# Minibinder variants against I-Kappa-B like protein I1

The target is I-Kappa-B like protein I1.

Target sequence: MVPPEEIASASNPDIEGENILHFLCREGDITDLMAFKNVISDANRHLVLQFNRHGKQCVHIVSNPGIADPQEKLKLLMEWGADINGQERVFGNTPLHIAAYTQNHKLATWLCNQPGINMGISNYLFKTPYYVACERHDIKIMNILRAKGGQCRIYRCNEAWLFTRNY

Starting binder sequence: MLTYDQQYDLFMAEYDRMNAEYERRLAEGGDEKEIKRDYLAEMDRLHNENIDVYYGDAALRRQE

Structure prediction before any mutation:
């Protein structure tokens, strides 16, 4: 019997709930993350999808304000199997939601150009990134999302979402 | 003055309290539409009031 703790300990976050990729994404620059590229393997690739103590995967950490080299880090993480559409566990926000909430126009533009981006994901508050941009009166992000074919009309901002009865 | 970690702990304590209240009201058999509406309104407020705590941990930690 392969001990579950041996497999889990090689993959588990540290005592504070963070694995090495969480740390490098938050504290390092792109060169620090690229050094991990030399040791990425099938045995440790799953770290890309693990959640830290704050309920965030690496893609969410990299999307936070003030993080160095976010687009480069995201590109590398996706090469390792990260989910650009992943929802963090507390509010269900994707990287694109985070960009909308923090009004990060550069990141929002970059995310909308990524293969497989799903601009229609609702967070746990039933808001799409477009709805968030509308609530925050962020015309630039609203335009970015529409220009890339954002299909956010199912849940219109303000009235339609607040009274949804489908859940 | 509260540190970032203390602010985050207070934010999550309120988050946990709201989830517990939601589950309690559902278990008591109240009006599910009203319970959901109240929960979503409270979670929306908590999120909007704590964006800097929830999304700013790297920048805030470096400034401490």
């Amino acid at each position: 019997m392969v001990p579950p703790e041996e497999i889990a300990s090689a993959s588990n976050p540290d005592i504070e709930g963070e694995n090495i990729l969480h740390f490098l994404c938050r504290e390092g620059d792109i060169t620090d993350l690229m050094a991990f590229k030399n040791v990425i393997s099938d045995a440790n690739r799953h770290l890309v999808l693990q959640f830290n103590r704050h309920g965030k995967q690496c893609v969410h950490i990299v999307s936070n304000p003030g993080i160095a080299d976010p687009q480069e880090k995201l590109k590398l993480l996706m090469e390792w199997g990260a989910d650009i559409n992943g929802q963090e566990r507390v509010f269900g926000n994707t990287p694109l939601h985070i960009a909308a909430y923090t009004q990060n126009h550069k990141l929002a533009t970059w995310l909308c150009n990524q293969p497989g981006i799903n601009m229609g994901i609702s967070n746990y508050l039933f808001k799409t990134p477009y709805y968030v941009a509308c609530e925050r009166h962020d015309i630039k992000i609203m335009n970015i999302l529409r220009a890339k074919g954002g299909q956010c009309r199912i849940y219109r901002c303000n009235e339609a979402w607040l009274f949804t009865r489908n859940y | 003055m509260l540190t970032y970690d203390q602010q985050y702990d207070l934010f999550m304590a309120e988050y946990d309290r709201m989830n517990a209240e939601y589950e309690r009201r559902l278990a008591e058999g109240g009006d599910e539409k009203e319970i959901k509406r109240d929960y979503l309104a409270e979670m929306d407020r908590l999120h909007n009031e704590n964006i800097d705590v929830y999304y700013g941990d790297a920048a805030l930690r470096r400034q401490e």

Every structure and every verdict on binding here comes from computation, not from experiment.

## Binder tyrosines near target His54 and Val90

The starting design is the first parent sequence, and the first mutant changes its tyrosine 54 to tryptophan. On helix 2, Tyr54 lies against target Lys56, Glu88, Val90 and Phe91, with hydrogen bonds to Glu88 and, through its backbone, Lys56. The mutant ranks about level, so the parent stays. Trp54 keeps all but the Glu88 contacts. In a shifted pose, binder Tyr15 loses some contacts while binder Asp57 gains a salt bridge to target Arg26, so losses and gains may cancel.

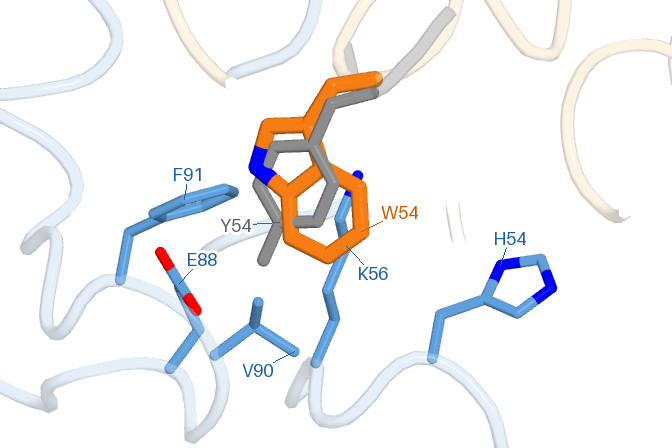
Tyrosine 54 to tryptophan, with the old side chain gray, the new one orange, and target residues including Lys56, Glu88 and Phe91 blue. Here and below, any dashes link polar atoms that lie close in one sampled model; the description keeps to bonds found in a majority of the models.

On helix 1, tyrosine 4 to glutamine replaces a ring that only grazes target His54. This mutant comes out behind in the prediction. Gln4 has no lasting contact with the target and the binder shifts, suggesting that the ring helps position it.

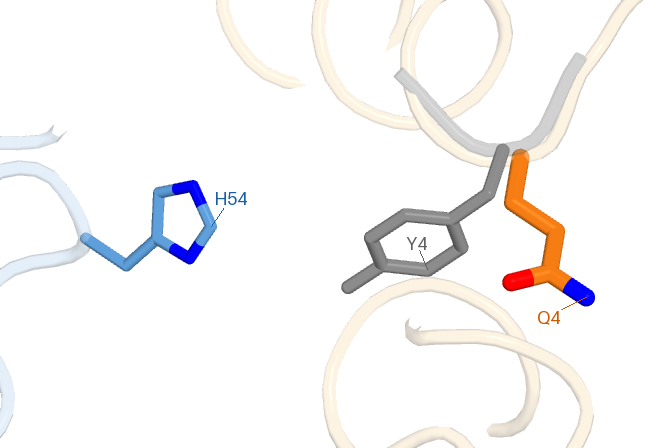
Tyrosine 4 to glutamine, beside target His54.

Tyrosine 15 to leucine alters a helix 1 residue that rests on target Val90 and Phe91 and hydrogen-bonds to the Val90 backbone. The modelled interaction gets weaker. Leu15 scarcely reaches Val90, and new contacts from binder Met43 and Tyr54 do not compensate. Leucine is probably too short to cover this hydrophobic loop.

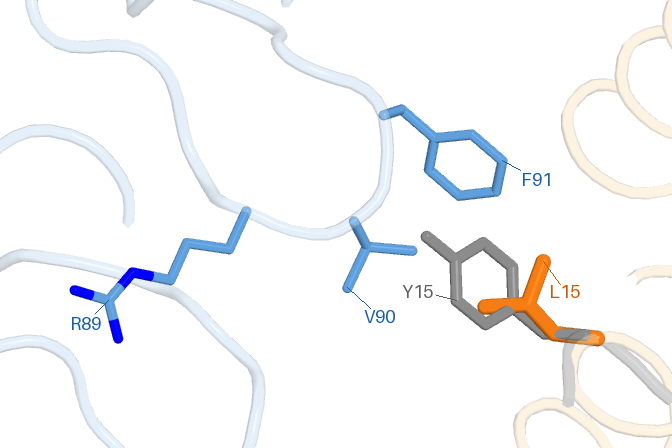
Tyrosine 15 to leucine, with target Arg89, Val90 and Phe91.

## Helix 2 at target Tyr101

One mutant combines histidine 47 to tyrosine with asparagine 48 to tryptophan. His47 contacts target Phe91 and Tyr101 and hydrogen-bonds to target Asn93, while Asn48 only brushes Tyr101. The ranking hardly moves, and neither edit is kept. Tyr47 retains the packing without the hydrogen bond, and Trp48 lies against target Tyr101 and Arg136 in a shifted pose. Added surface may offset the lost bond, though the two effects cannot be separated.

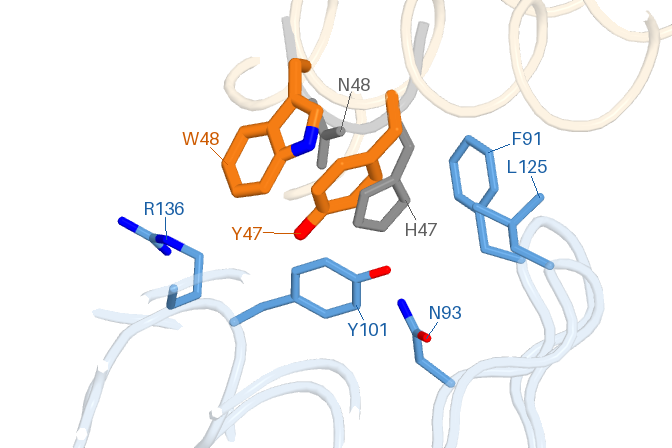
Histidine 47 to tyrosine and asparagine 48 to tryptophan, with target Phe91, Asn93, Tyr101 and Arg136.

## The N-terminal end of helix 1

Tyrosine 4 to histidine puts a smaller ring where the parent sequence lightly touches target His54. The mutant ranks lower. His4 makes no steady contact and the pose moves, so an aromatic ring alone seems insufficient.

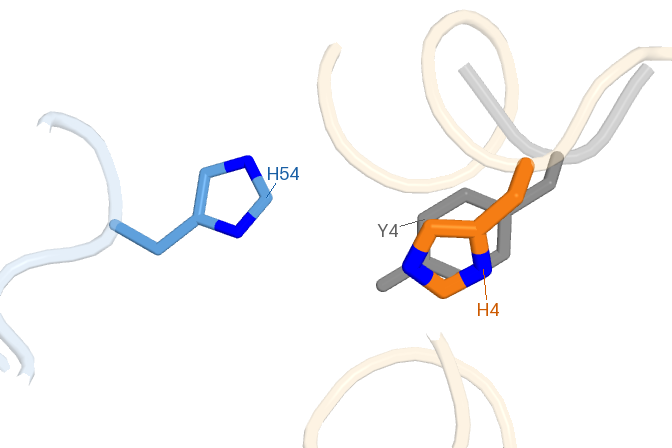
Tyrosine 4 to histidine, next to target His54.

Tyrosine 4 to asparagine swaps the same glancing ring for a short amide. The result is a poorer predicted binder. Again the contact disappears and the pose shifts. All three replacements are smaller and more polar than tyrosine, so its bulk may matter, but its faint target contact explains little.

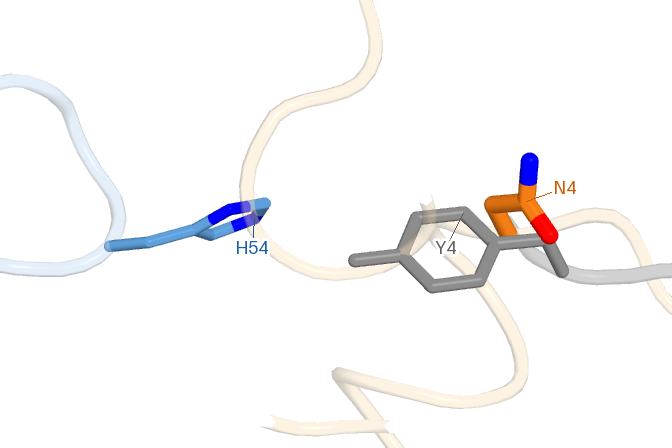
Tyrosine 4 to asparagine, near target His54.

## The middle of helix 2

Aspartate 44 to tryptophan replaces a residue that forms a salt bridge with target Lys127 but also sits near the like-charged target Glu135. The mutant ranks far lower. The prediction cannot place it reliably on the target, so there are no new contacts to read. Lost charge pairing and added bulk are both plausible causes.

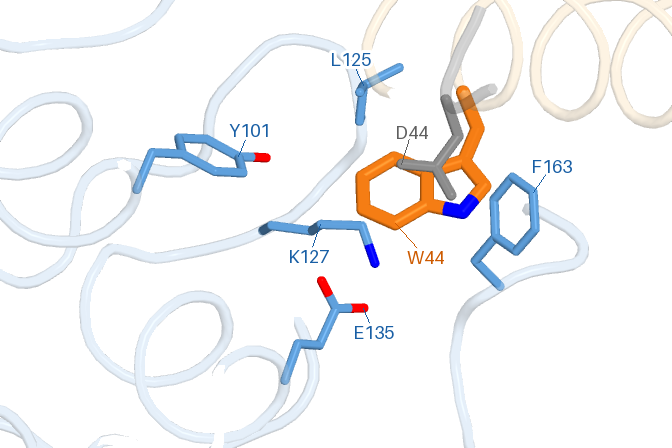
Aspartate 44 to tryptophan, with target Leu125, Lys127 and Glu135.

Aspartate 44 to asparagine keeps the size of the side chain facing target Lys127 and Glu135 while removing its charge. The edit is predicted to impair binding. Asn44 holds Lys127 by a hydrogen bond alone, and the pose shifts. The salt bridge appears to be worth more than any relief from repulsion by Glu135.

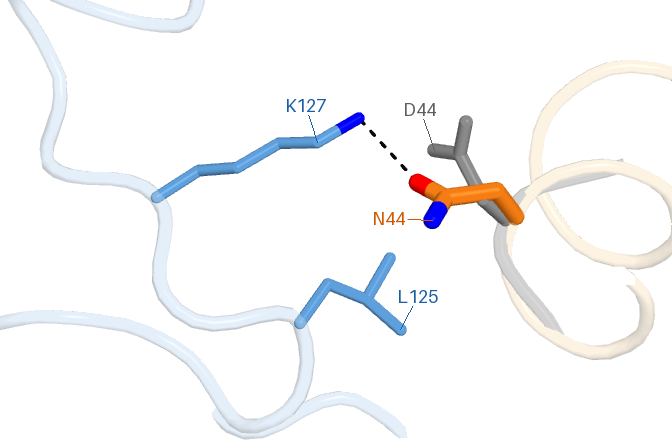
Aspartate 44 to asparagine, beside target Leu125 and Lys127.

Histidine 47 to tryptophan enlarges the ring that meets target Phe91, Asn93 and Tyr101. This mutant comes out far behind in the prediction, with no dependable bound arrangement. Since tyrosine is tolerated here in the double mutant, the likely problem is fitting tryptophan's larger, fused rings.

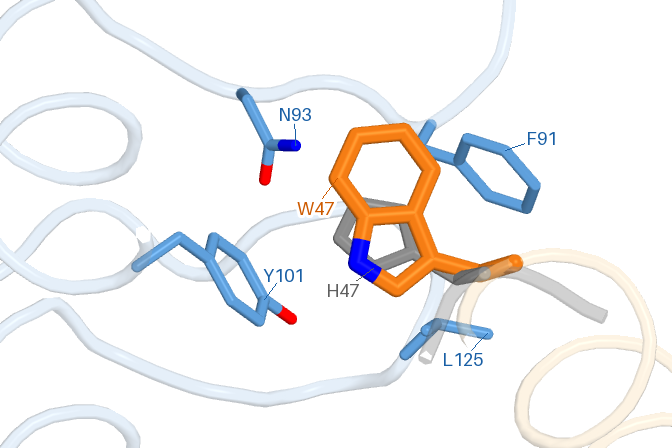
Histidine 47 to tryptophan, among target Phe91, Asn93, Tyr101 and Leu125.

## Both helices at the target's Val90 loop

Methionine 12 to phenylalanine changes a helix 1 residue that leans on target Val90. The modelled interaction gets stronger, and this mutant becomes the parent sequence. Phe12 reaches target His54 as well as Val90. As the pose adjusts, binder Tyr54 gains a hydrogen bond to the target His54 backbone, while binder Tyr15 loses its bond to Val90 and its contact with target Phe91. A broad, rigid ring may seat against these loops better than flexible methionine.

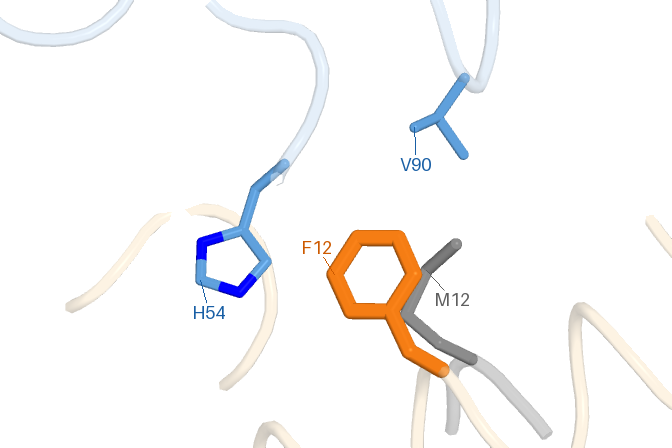
Methionine 12 to phenylalanine, with target His54 and Val90.

On helix 2, methionine 43 to tyrosine replaces a side chain that just skims target Phe91 and Leu125. The mutant is a far poorer predicted binder. Yet Tyr43 touches target Phe91, Tyr124 and Leu125 and hydrogen-bonds to the target Val90 backbone. These contacts do not explain the result, although the accompanying shift may mean that the ring forces a less favorable overall fit.

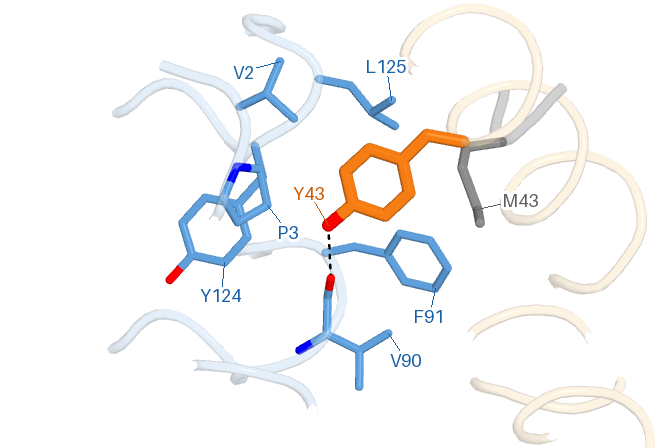
Methionine 43 to tyrosine, with target Val90, Phe91, Tyr124 and Leu125.

## The C-terminal end of helix 2

Tyrosine 55 to glutamine removes a ring that nestles against target Asn64, Ile98 and Thr102 and hydrogen-bonds to target Asn93. The mutant ranks much lower, and its position on the target is uncertain. Glutamine can form hydrogen bonds, but probably lacks the reach and flat surface this site needs.

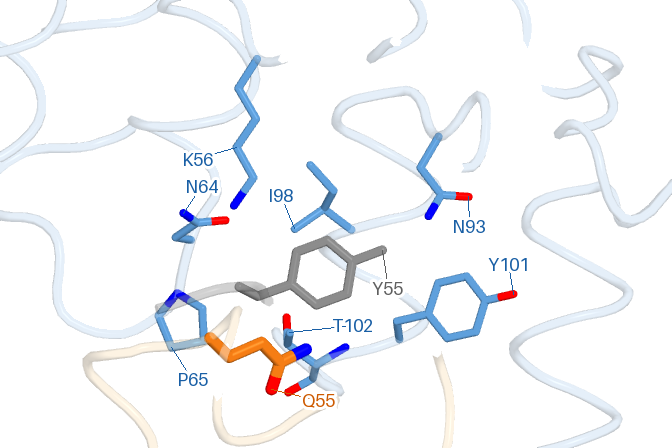
Tyrosine 55 to glutamine, with the mutant laid onto the parent's pose near target Asn64, Asn93, Ile98 and Thr102.

Aspartate 57 to glutamate and alanine 59 to valine together enlarge two residues that have no steady hold on the target. The pair comes out ahead in the prediction, and both edits join Phe12 in the parent sequence. Glu57 lies along target Arg26 and forms a salt bridge with it, despite nearby target Glu18. Val59 meets target Pro65, while binder Phe12 loses touch with target His54. The longer acid, the added hydrophobic contact or both could account for the gain.

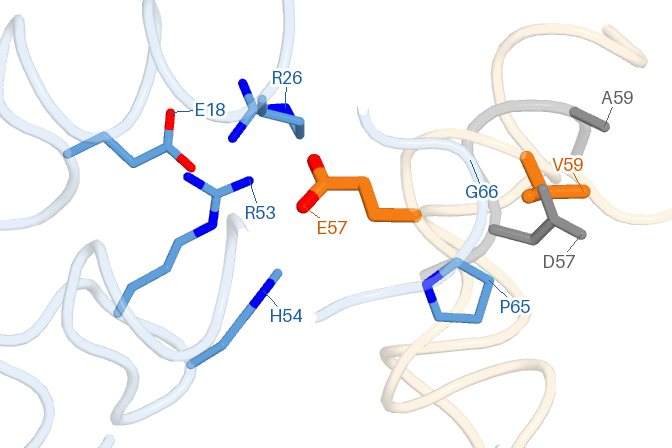
Aspartate 57 to glutamate and alanine 59 to valine, with the old binder laid onto the new pose near target Glu18, Arg26 and Pro65.

The next mutant pairs aspartate 16 to asparagine with glutamate 57 to lysine. Asp16, on helix 1, has no regular target partner, whereas Glu57 pairs with target Arg26. The modelled interaction gets much weaker. Asn16 remains out of contact, Lys57 only grazes target Pro65, and in the shifted pose binder Arg62 loses a hydrogen bond to the target Gly66 backbone. Reversing the charge near Arg26 is the likelier cause, though neither edit is tested alone.

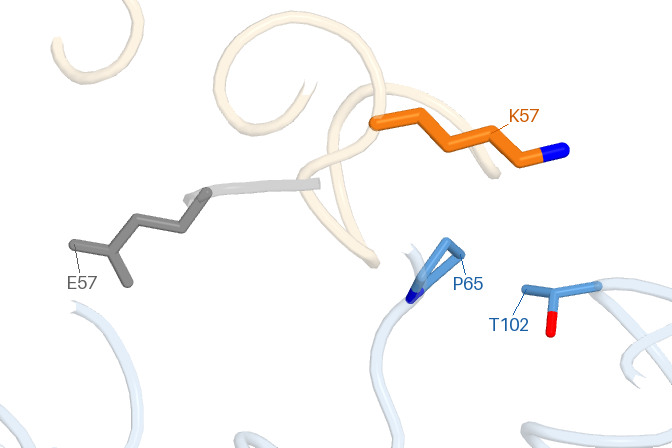
Glutamate 57 to lysine, with the old binder laid onto the new pose near target Pro65 and Thr102.

## The edges of the interface

Arginine 37 to alanine trims a helix 2 side chain with no consistent target contact. Predicted binding is essentially unchanged, and the parent keeps Arg37. Ala37 makes no steady contact either, so this position seems to contribute little to the interface.

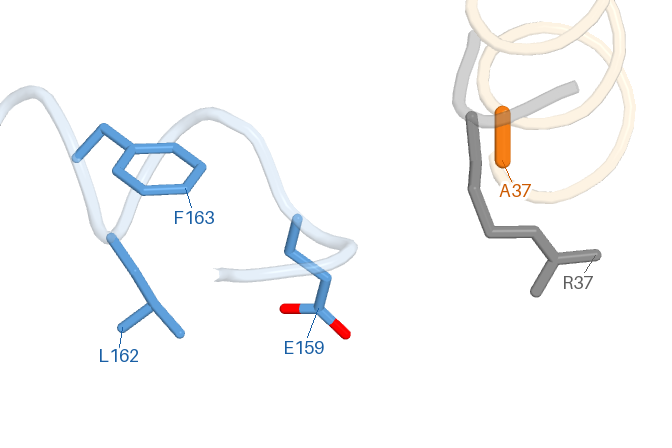
Arginine 37 to alanine, with target Glu159, Leu162 and Phe163.

Tyrosine 8 to leucine changes a helix 1 residue that rests against target His54. The edit is predicted to improve binding and is carried into the parent sequence. Leu8 keeps that contact, binder Phe12 regains its own with His54, and binder Arg61 no longer sits close to the like-charged target Arg26. The smaller side chain may leave room for both helix 1 residues to fit around the histidine.

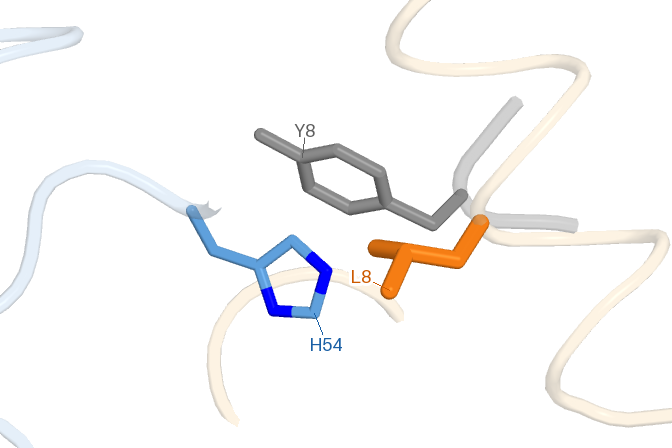
Tyrosine 8 to leucine, beside target His54.

## Helix 2 between target Lys56 and Tyr101

Tyrosine 54 to aspartate replaces the binder ring that spans target Lys56, Glu88, Val90 and Phe91 and hydrogen-bonds to Glu88 and the target His54 backbone. The mutant falls far behind in the prediction. Asp54 retains only the bond from its backbone to Lys56. The binder also loses its salt bridge to target Arg26 and its contacts with target Pro65 and Gly66. Because tryptophan is tolerated here, loss of the aromatic surface is the probable cause, perhaps compounded by placing an acid near Glu88.

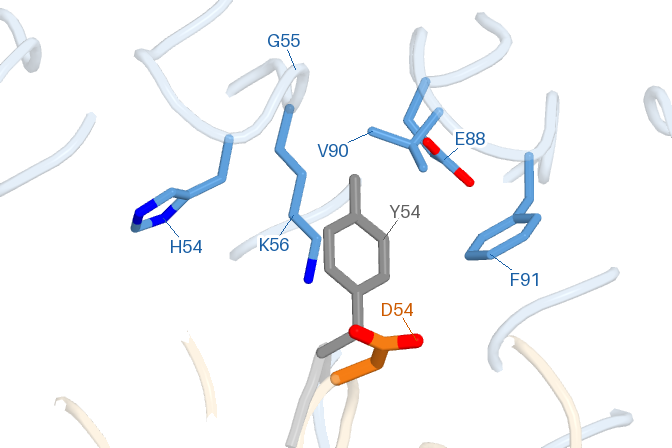
Tyrosine 54 to aspartate, with target His54, Lys56, Glu88, Val90 and Phe91.

Isoleucine 51 to valine shortens a residue in marginal contact with target Tyr101, Thr102 and Arg136. The mutant ranks about even with the parent sequence and is not kept. Val51 settles against Tyr101, suggesting that either branched side chain suits this spot.

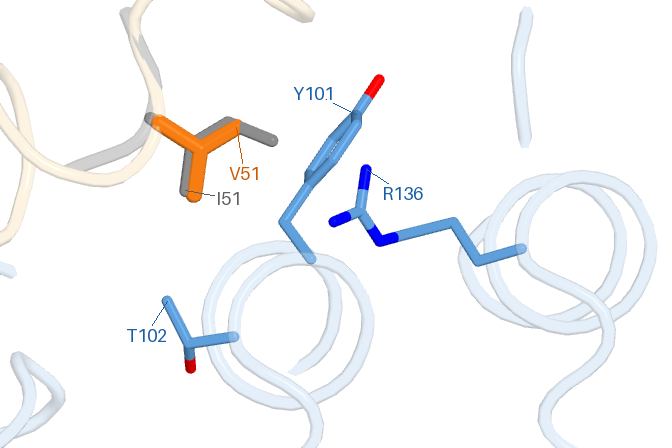
Isoleucine 51 to valine, with target Tyr101, Thr102 and Arg136.

## The whole interface

The best design carries tyrosine 8 to leucine, methionine 12 to phenylalanine, aspartate 57 to glutamate and alanine 59 to valine. It is a far better predicted binder than the starting design, and its interface is modelled with confidence.

Final binder sequence: MLTYDQQLDLFFAEYDRMNAEYERRLAEGGDEKEIKRDYLAEMDRLHNENIDVYYGEAVLRRQE

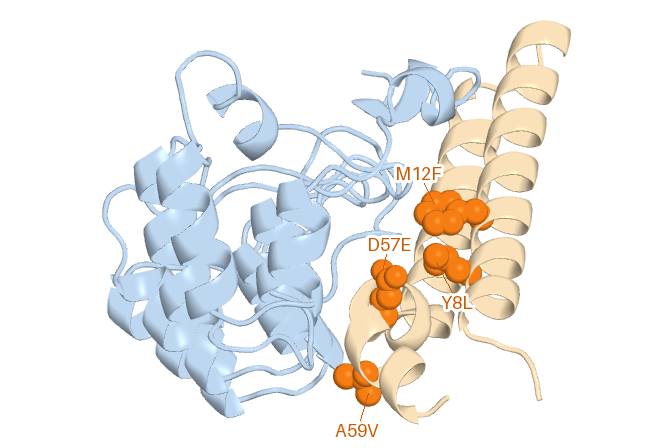
The final complex, with the target pale blue, the binder pale orange and the side chains that differ from the start as orange spheres.

The predictions favor a core of well-fitted rings on helix 2. Binder position 54 needs a large aromatic across target Lys56, Val90 and Phe91. Binder Tyr55 and His47 each combine packing with a hydrogen bond to target Asn93. Acids flank this core, with binder Asp44 facing target Lys127 and binder Glu57 facing target Arg26. Glu57 is favored in combination with binder Val59, a small hydrophobic partner for target Pro65.

On helix 1, the predictions favor leucine at 8, phenylalanine at 12 and tyrosine at 15 to cover target His54 and Val90, along with tyrosine at 4 despite its light contact. Binder Phe11 on target Phe91, and binder Lys36 and Leu40 on target Phe126, add packing that these mutants do not test.

The changes to avoid, by the same predictions, are small polar replacements for binder tyrosines 4, 54 and 55, leucine at 15, loss of the negative charge at 44 and, probably, a positive charge at 57. Extra bulk also needs care: tyrosine at 43 and tryptophan at 44 or 47 all rank far lower, even where the larger ring makes more contacts.